Scientist: The target is a cell division suppressor protein, possibly just one domain of it. Where does the minibinder sit?

Colleague: On a patch of helices and adjoining loops that mixes hydrophobic and polar side chains. Every structure and outcome here is a computed prediction, and real binding may differ.

Scientist: The target sequence is: MSKPLIFTVLLMATALLAGYTAEPEPQLISYKVTVRDGESVWDACARVASDKDRMQELVYNALKENRINDPGNVQPGTELIIRVKEMK

The starting binder is: SVNELIEILKKQPPEHKQIVYEFAKDLGLKVSSPDEAVEEIAWFFAAYATMPPSAKKEFEELIEKFFEKLKKLDEEFYEKLKKIFEKLS

This is the structural model for those sequences.
Amino acid sequence: MSKPLIFTVLLMATALLAGYTAEPEPQLISYKVTVRDGESVWDACARVASDKDRMQELVYNALKENRINDPGNVQPGTELIIRVKEMK
Amino acid sequence: SVNELIEILKKQPPEHKQIVYEFAKDLGLKVSSPDEAVEEIAWFFAAYATMPPSAKKEFEELIEKFFEKLKKLDEEFYEKLKKIFEKLS
């Protein structure tokens, strides 16, 4: 085994590692949130949203994950599982 | 309802679904096919219906662009979908 081949493999591996700086996935915290009288899903999400959450994305995911097919007809007392981004 | 929107969109020809796919990509939704975009767009409209006016403003241009493209392609379908969108909103 020649030293040039080993050196070449190490160089390529080092370059790949230098290019592989993936951002960590944000940690999610699940809240069980009860919809209040006169409150929308948007309002319920707003109560638990962190500074890192985008409200539009949070509500979109909350509706999908909770299978809310008719957002205009969500009764008070409905429990939602809302996943928010962890604050650091 | 979201299920009603999904059913209507799923039945459409590929050209209609391609417009839905482009809209989903413009919104930043993670979709890999026009059929996947159909479901995600229905959930987007459900979320839009819950938005306060200030949040709705951010999407108005993209929504108008989407409906304009549909109207040019198929005015009858545009009218049908627009009525459902307004009913949700």

What touches what?

Colleague: The binder's third helix lies across target V59, Y60, L63, K64 and P71. The following loop and helix meet target W42 and Q56, while the binder's N-terminus touches target N69.

Scientist: Each trial mutates the running best, initially this binder. How does S1R+A47E+F59Y affect binding?

Colleague: Predicted binding is severely impaired, with no reliable pose. Binder S1 originally touches target N69, A47 sits against V59 and Y60, and F59 against Q56. Burying a charge at 47 may be costly, but the three mutations can't be separated.

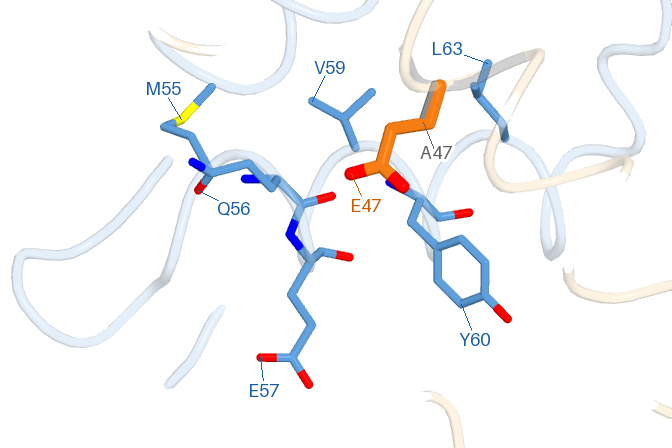
A47E overlaid on the earlier pose near target V59 and Y60, with the old side chain gray, the new orange and target residues blue. The close-ups each come from a single predicted structure, whose polar contacts are dashed; the text counts only contacts that most of the models share.

Scientist: Is the M51I version a better binder than the running best?

Colleague: No, it's predicted to be far poorer. Binder M51 reaches from a loop to target W42 and Q56, and with isoleucine no dependable pose emerges. Methionine's flexible, unbranched chain may be what fits there.

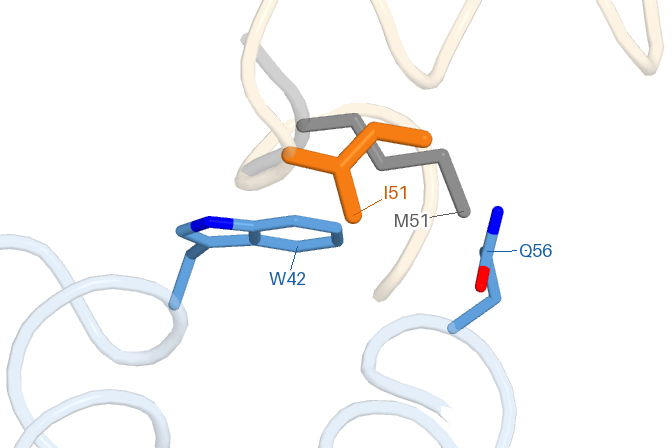
M51I overlaid on the earlier pose beside target W42 and Q56.

Scientist: After L29I+A47F+F59W, does binding go down?

Colleague: Yes, steeply, in the prediction, and the placement becomes uncertain. Binder L29 and A47 normally touch target Y60, and F59 touches Q56. Two larger aromatics could crowd the interface, though no mutation is isolated.

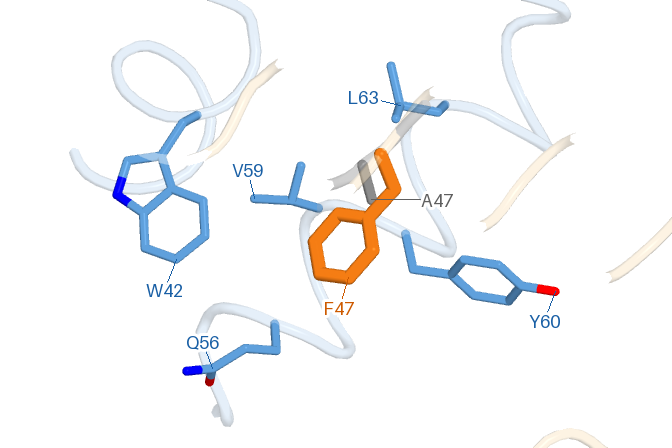
A47F near target V59, Y60 and L63.

Scientist: Does V2L+A46K+T50S hold onto the target as well as before?

Colleague: No, its modelled hold is much weaker, without a trustworthy pose. In the running best, binder V2 makes a backbone hydrogen bond with target N69, while A46 and T50 rest on P71. More polar neighbours may suit that nonpolar ring badly.

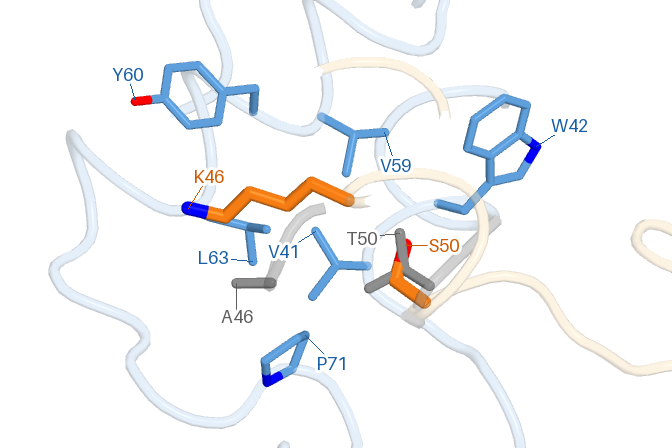
T50S and A46K near target L63 and P71.

Scientist: What would you expect from V2P+M51F+E58R?

Colleague: Expect much weaker binding, with no settled pose. Proline removes the backbone NH of binder V2 near target N69, phenylalanine replaces the methionine against W42, and arginine reverses the charge of E58, which hydrogen-bonds to target Q56. Any could contribute.

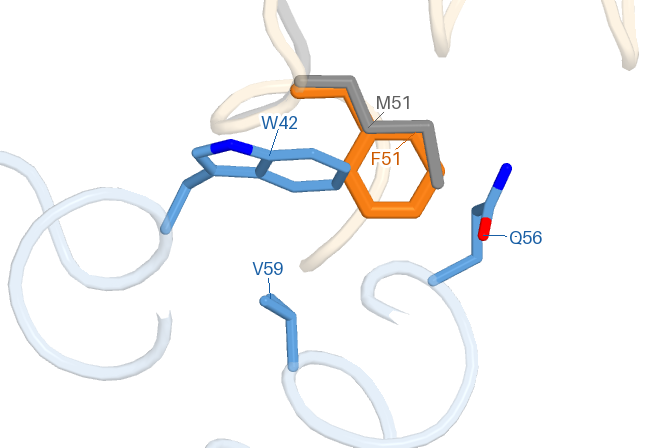
M51F overlaid on the earlier pose near target W42, Q56 and V59.

Scientist: Characterise the outcome of T50V.

Colleague: Predicted binding improves greatly, making this the running best. Binder residue 50 still rests on target P71, and binder A55 gains contact with Q56. Valine has nearly threonine's shape with a methyl replacing the hydroxyl, which probably suits the hydrophobic surroundings better.

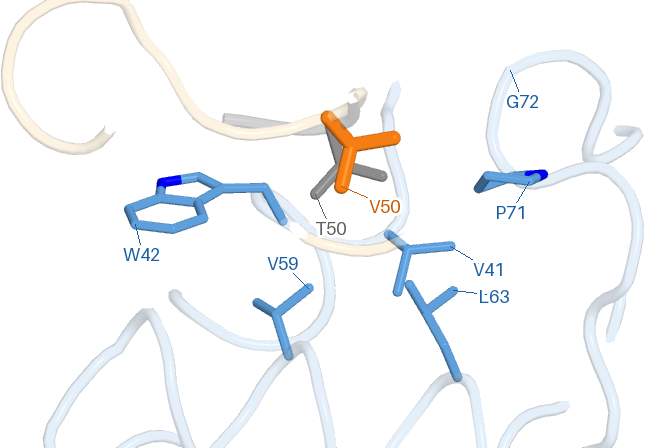
T50V near target W42, L63 and P71.

Scientist: Is L27V+F59Y+L70I better than the running best?

Colleague: Yes, it's predicted to bind better, and all three carry forward. Binder Y59 keeps phenylalanine's contact with target Q56 and adds a hydrogen bond to R54, plausibly through its hydroxyl. Binder positions 27 and 70 have no lasting target contact before or after, but could still contribute indirectly.

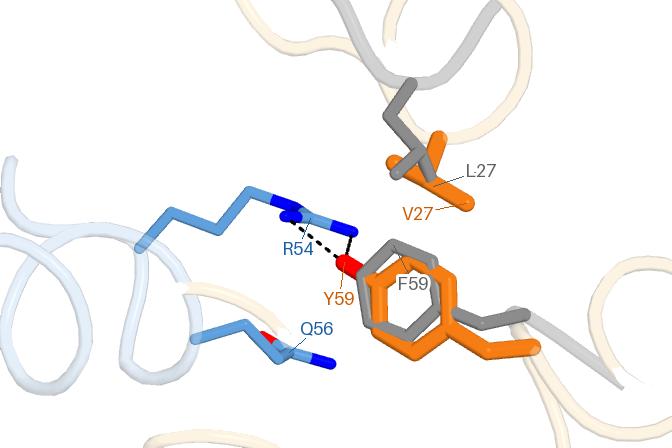
F59Y and L27V, with target R54 and Q56.

Scientist: Does binding drop after V2E+V50S+Y59F?

Colleague: Yes, predicted binding drops sharply, and no convincing pose remains. The binder gains a charge beside target N69, loses hydrophobic bulk against P71, and gives up the hydroxyl near R54. Their separate costs are unknown.

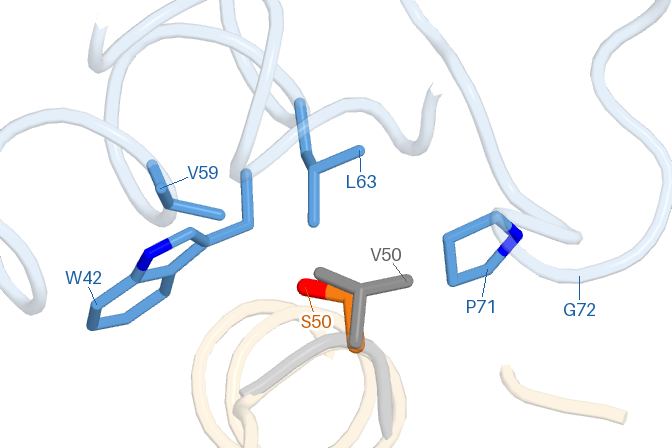
V50S near target V59, L63 and P71.

Scientist: Does P52W keep its grip on the target?

Colleague: No, the computed grip is far weaker. Tryptophan touches target W42, as proline does, but binder Y59 loses its hydrogen bond to R54. Perhaps the compact, rigid proline shapes the binder loop and positions the next helix.

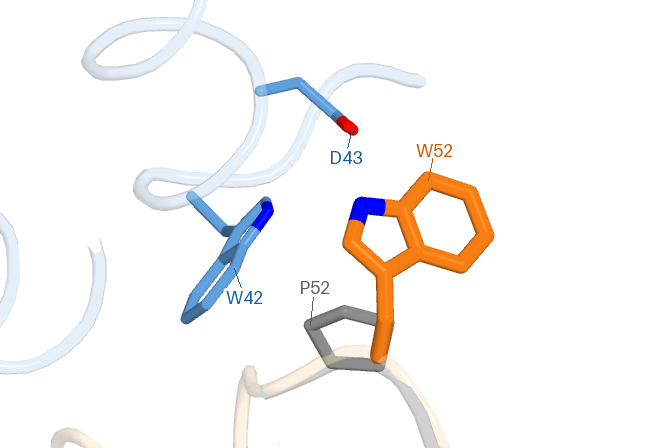
P52W beside target W42 and D43.

Scientist: What should N3S+A55E+E79K do?

Colleague: Expect roughly unchanged binding, so the running best stays. Binder S3 keeps N3's hydrogen bonds to target N69, and V2 adds another. However, binder E55 touches only W42, where alanine also reaches Q56. Binder E58 and Y59 lose their links to target R54, and A47 leaves V59. Binder position 79 stays off the interface. Gains and losses may cancel.

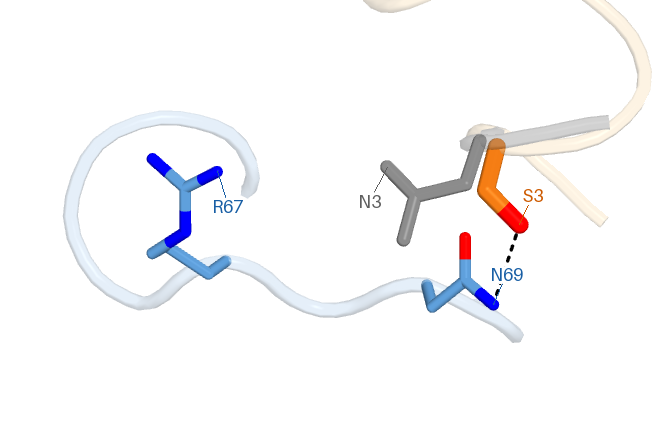
N3S beside target R67 and N69.

Scientist: How would you describe the effect of A47L?

Colleague: Predicted binding is essentially unchanged, and the mutation isn't kept. Leucine extends alanine's contacts with target V59 and Y60 to W42 and Q56, and neighbouring binder residues gain contacts too. But binder A55 loses W42 and Q56, and E58 loses its salt bridge with R54. The extra bulk seems to rearrange the interface without strengthening it.

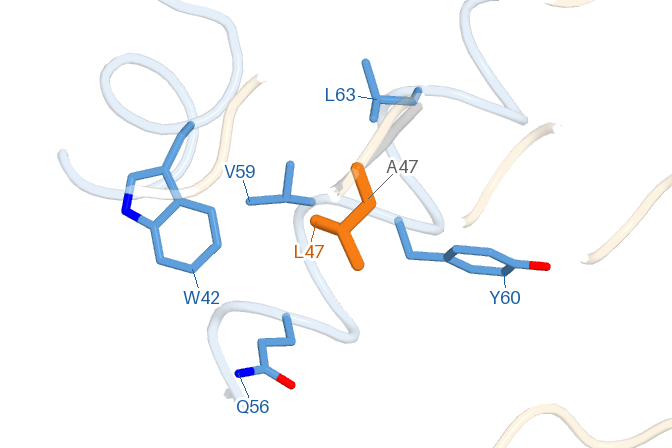
A47L among target W42, Q56, V59 and Y60.

Scientist: Does N3P+A46L+Y59L beat the running best?

Colleague: No, it's modelled as a far poorer binder. Binder L46 adds target N69 to its P71 contact, but P3 only grazes N69, losing its hydrogen bonds, and S1 and V2 let go too. Binder L59 loses target R54 and hardly reaches Q56. Both edges loosen, which probably outweighs the added packing.

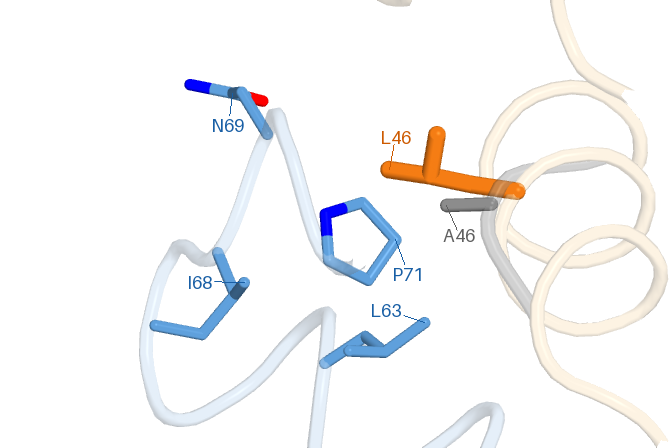
A46L near target N69 and P71.

Scientist: Does M51L lower binding?

Colleague: Yes, substantially, according to the prediction. Leucine still touches target W42 and Q56, and only binder S1's contact with N69 disappears, so the contacts don't explain the drop. Together with M51I, it suggests that hydrophobicity alone isn't enough here.

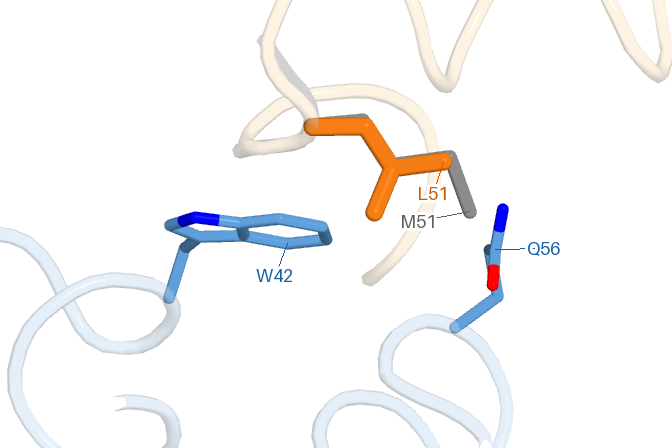
M51L beside target W42 and Q56.

Scientist: Does A46L+M51Q+E58D hold on as well as the running best?

Colleague: No, it's predicted to hold far less well, with no credible pose. The binder gets bulkier at target P71, more polar at W42, and shorter where E58 reaches R54 and Q56. Replacing M51 is a plausible cause, though it isn't isolated here.

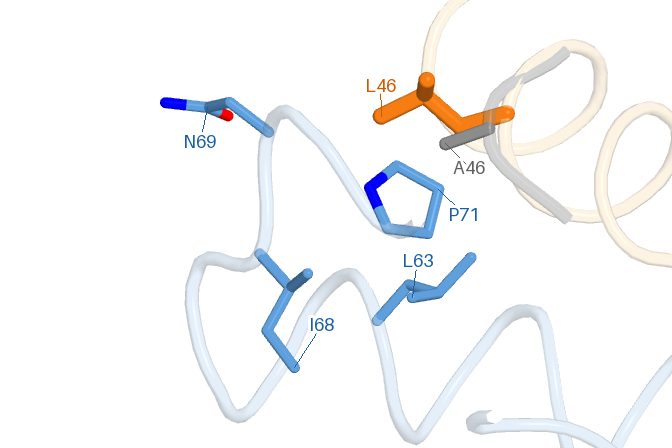
A46L near target L63, N69 and P71.

Scientist: What do you expect with A47S+V50I+L88H?

Colleague: Expect about the same binding, so none carries forward. Binder I50 reaches beyond target P71 to V41, W42, V59 and L63. Meanwhile, binder S47 keeps Y60 but loses V59, H88 gives up leucine's contact with P71, and S1 and N3 lose interactions with N69. Broader central packing may be offset at the edges.

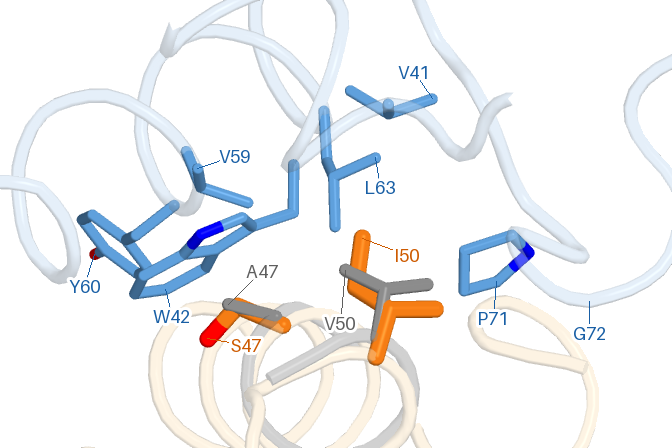
V50I and A47S near target W42, V59, Y60 and P71.

Scientist: Characterise the effect of N3S+I8L+Q18E.

Colleague: Predicted binding improves, giving a new running best. Binder S3 retains asparagine's hydrogen bonds to target N69, V2 gains another, and L88 forms a backbone hydrogen bond with target G72. Binder positions 8 and 18 make no persistent target contact before or after. Smaller serine may let the N-terminus settle closer, but its earlier combination only breaks even, so the credit is uncertain.

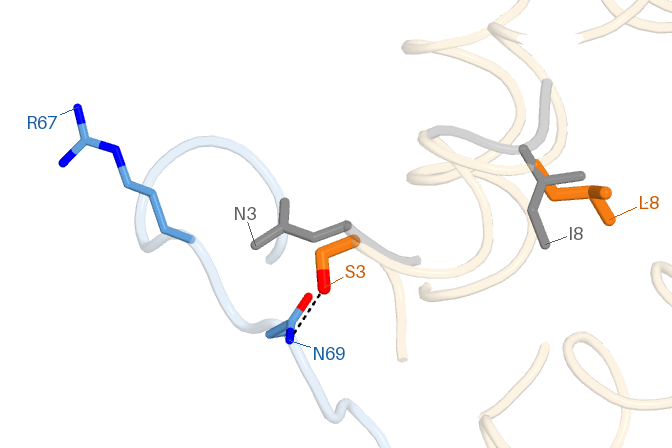
N3S and I8L, with target R67 and N69.

Scientist: Which design is best overall?

Colleague: That one, carrying N3S+I8L+Q18E+L27V+T50V+F59Y+L70I. It has a confidently modelled interface and is predicted to bind far better than the start.

Its sequence is: SVSELIELLKKQPPEHKEIVYEFAKDVGLKVSSPDEAVEEIAWFFAAYAVMPPSAKKEYEELIEKFFEKIKKLDEEFYEKLKKIFEKLS

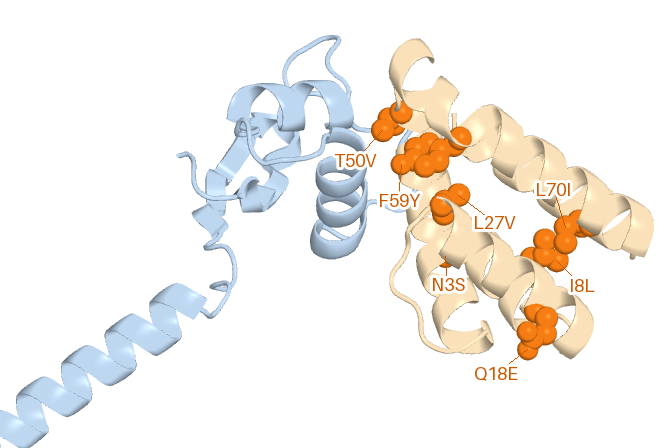
The final complex, with the target pale blue, the binder pale orange and side chains differing from the start as orange spheres.

Scientist: So what does this target want from a binder?

Colleague: The predictions favor a closely fitted hydrophobic centre with polar anchors around it. At target P71 they favor a nonpolar, branched side chain at binder position 50, with valine the clearest single gain. At target W42 they favor keeping binder M51 and P52. Binder A47 suffices against V59 and Y60, although leucine is tolerated. Binder W43 lies across target Y60, L63, K64, R67 and I68, and E40 forms a salt bridge with K64, but neither is varied.

At one edge, the favored design pairs binder E58 and Y59 with target R54 and Q56. At the other, binder V2 and S3 hydrogen-bond to target N69, and L88 to G72.

The predictions disfavor branched replacements for binder M51 and tryptophan at 52. Less certainly, since these appear only in combinations, they disfavor proline at 2 or 3, larger residues at 46, glutamate or phenylalanine at 47, and serine at 50. They also suggest that added contacts bring little when existing anchors are lost.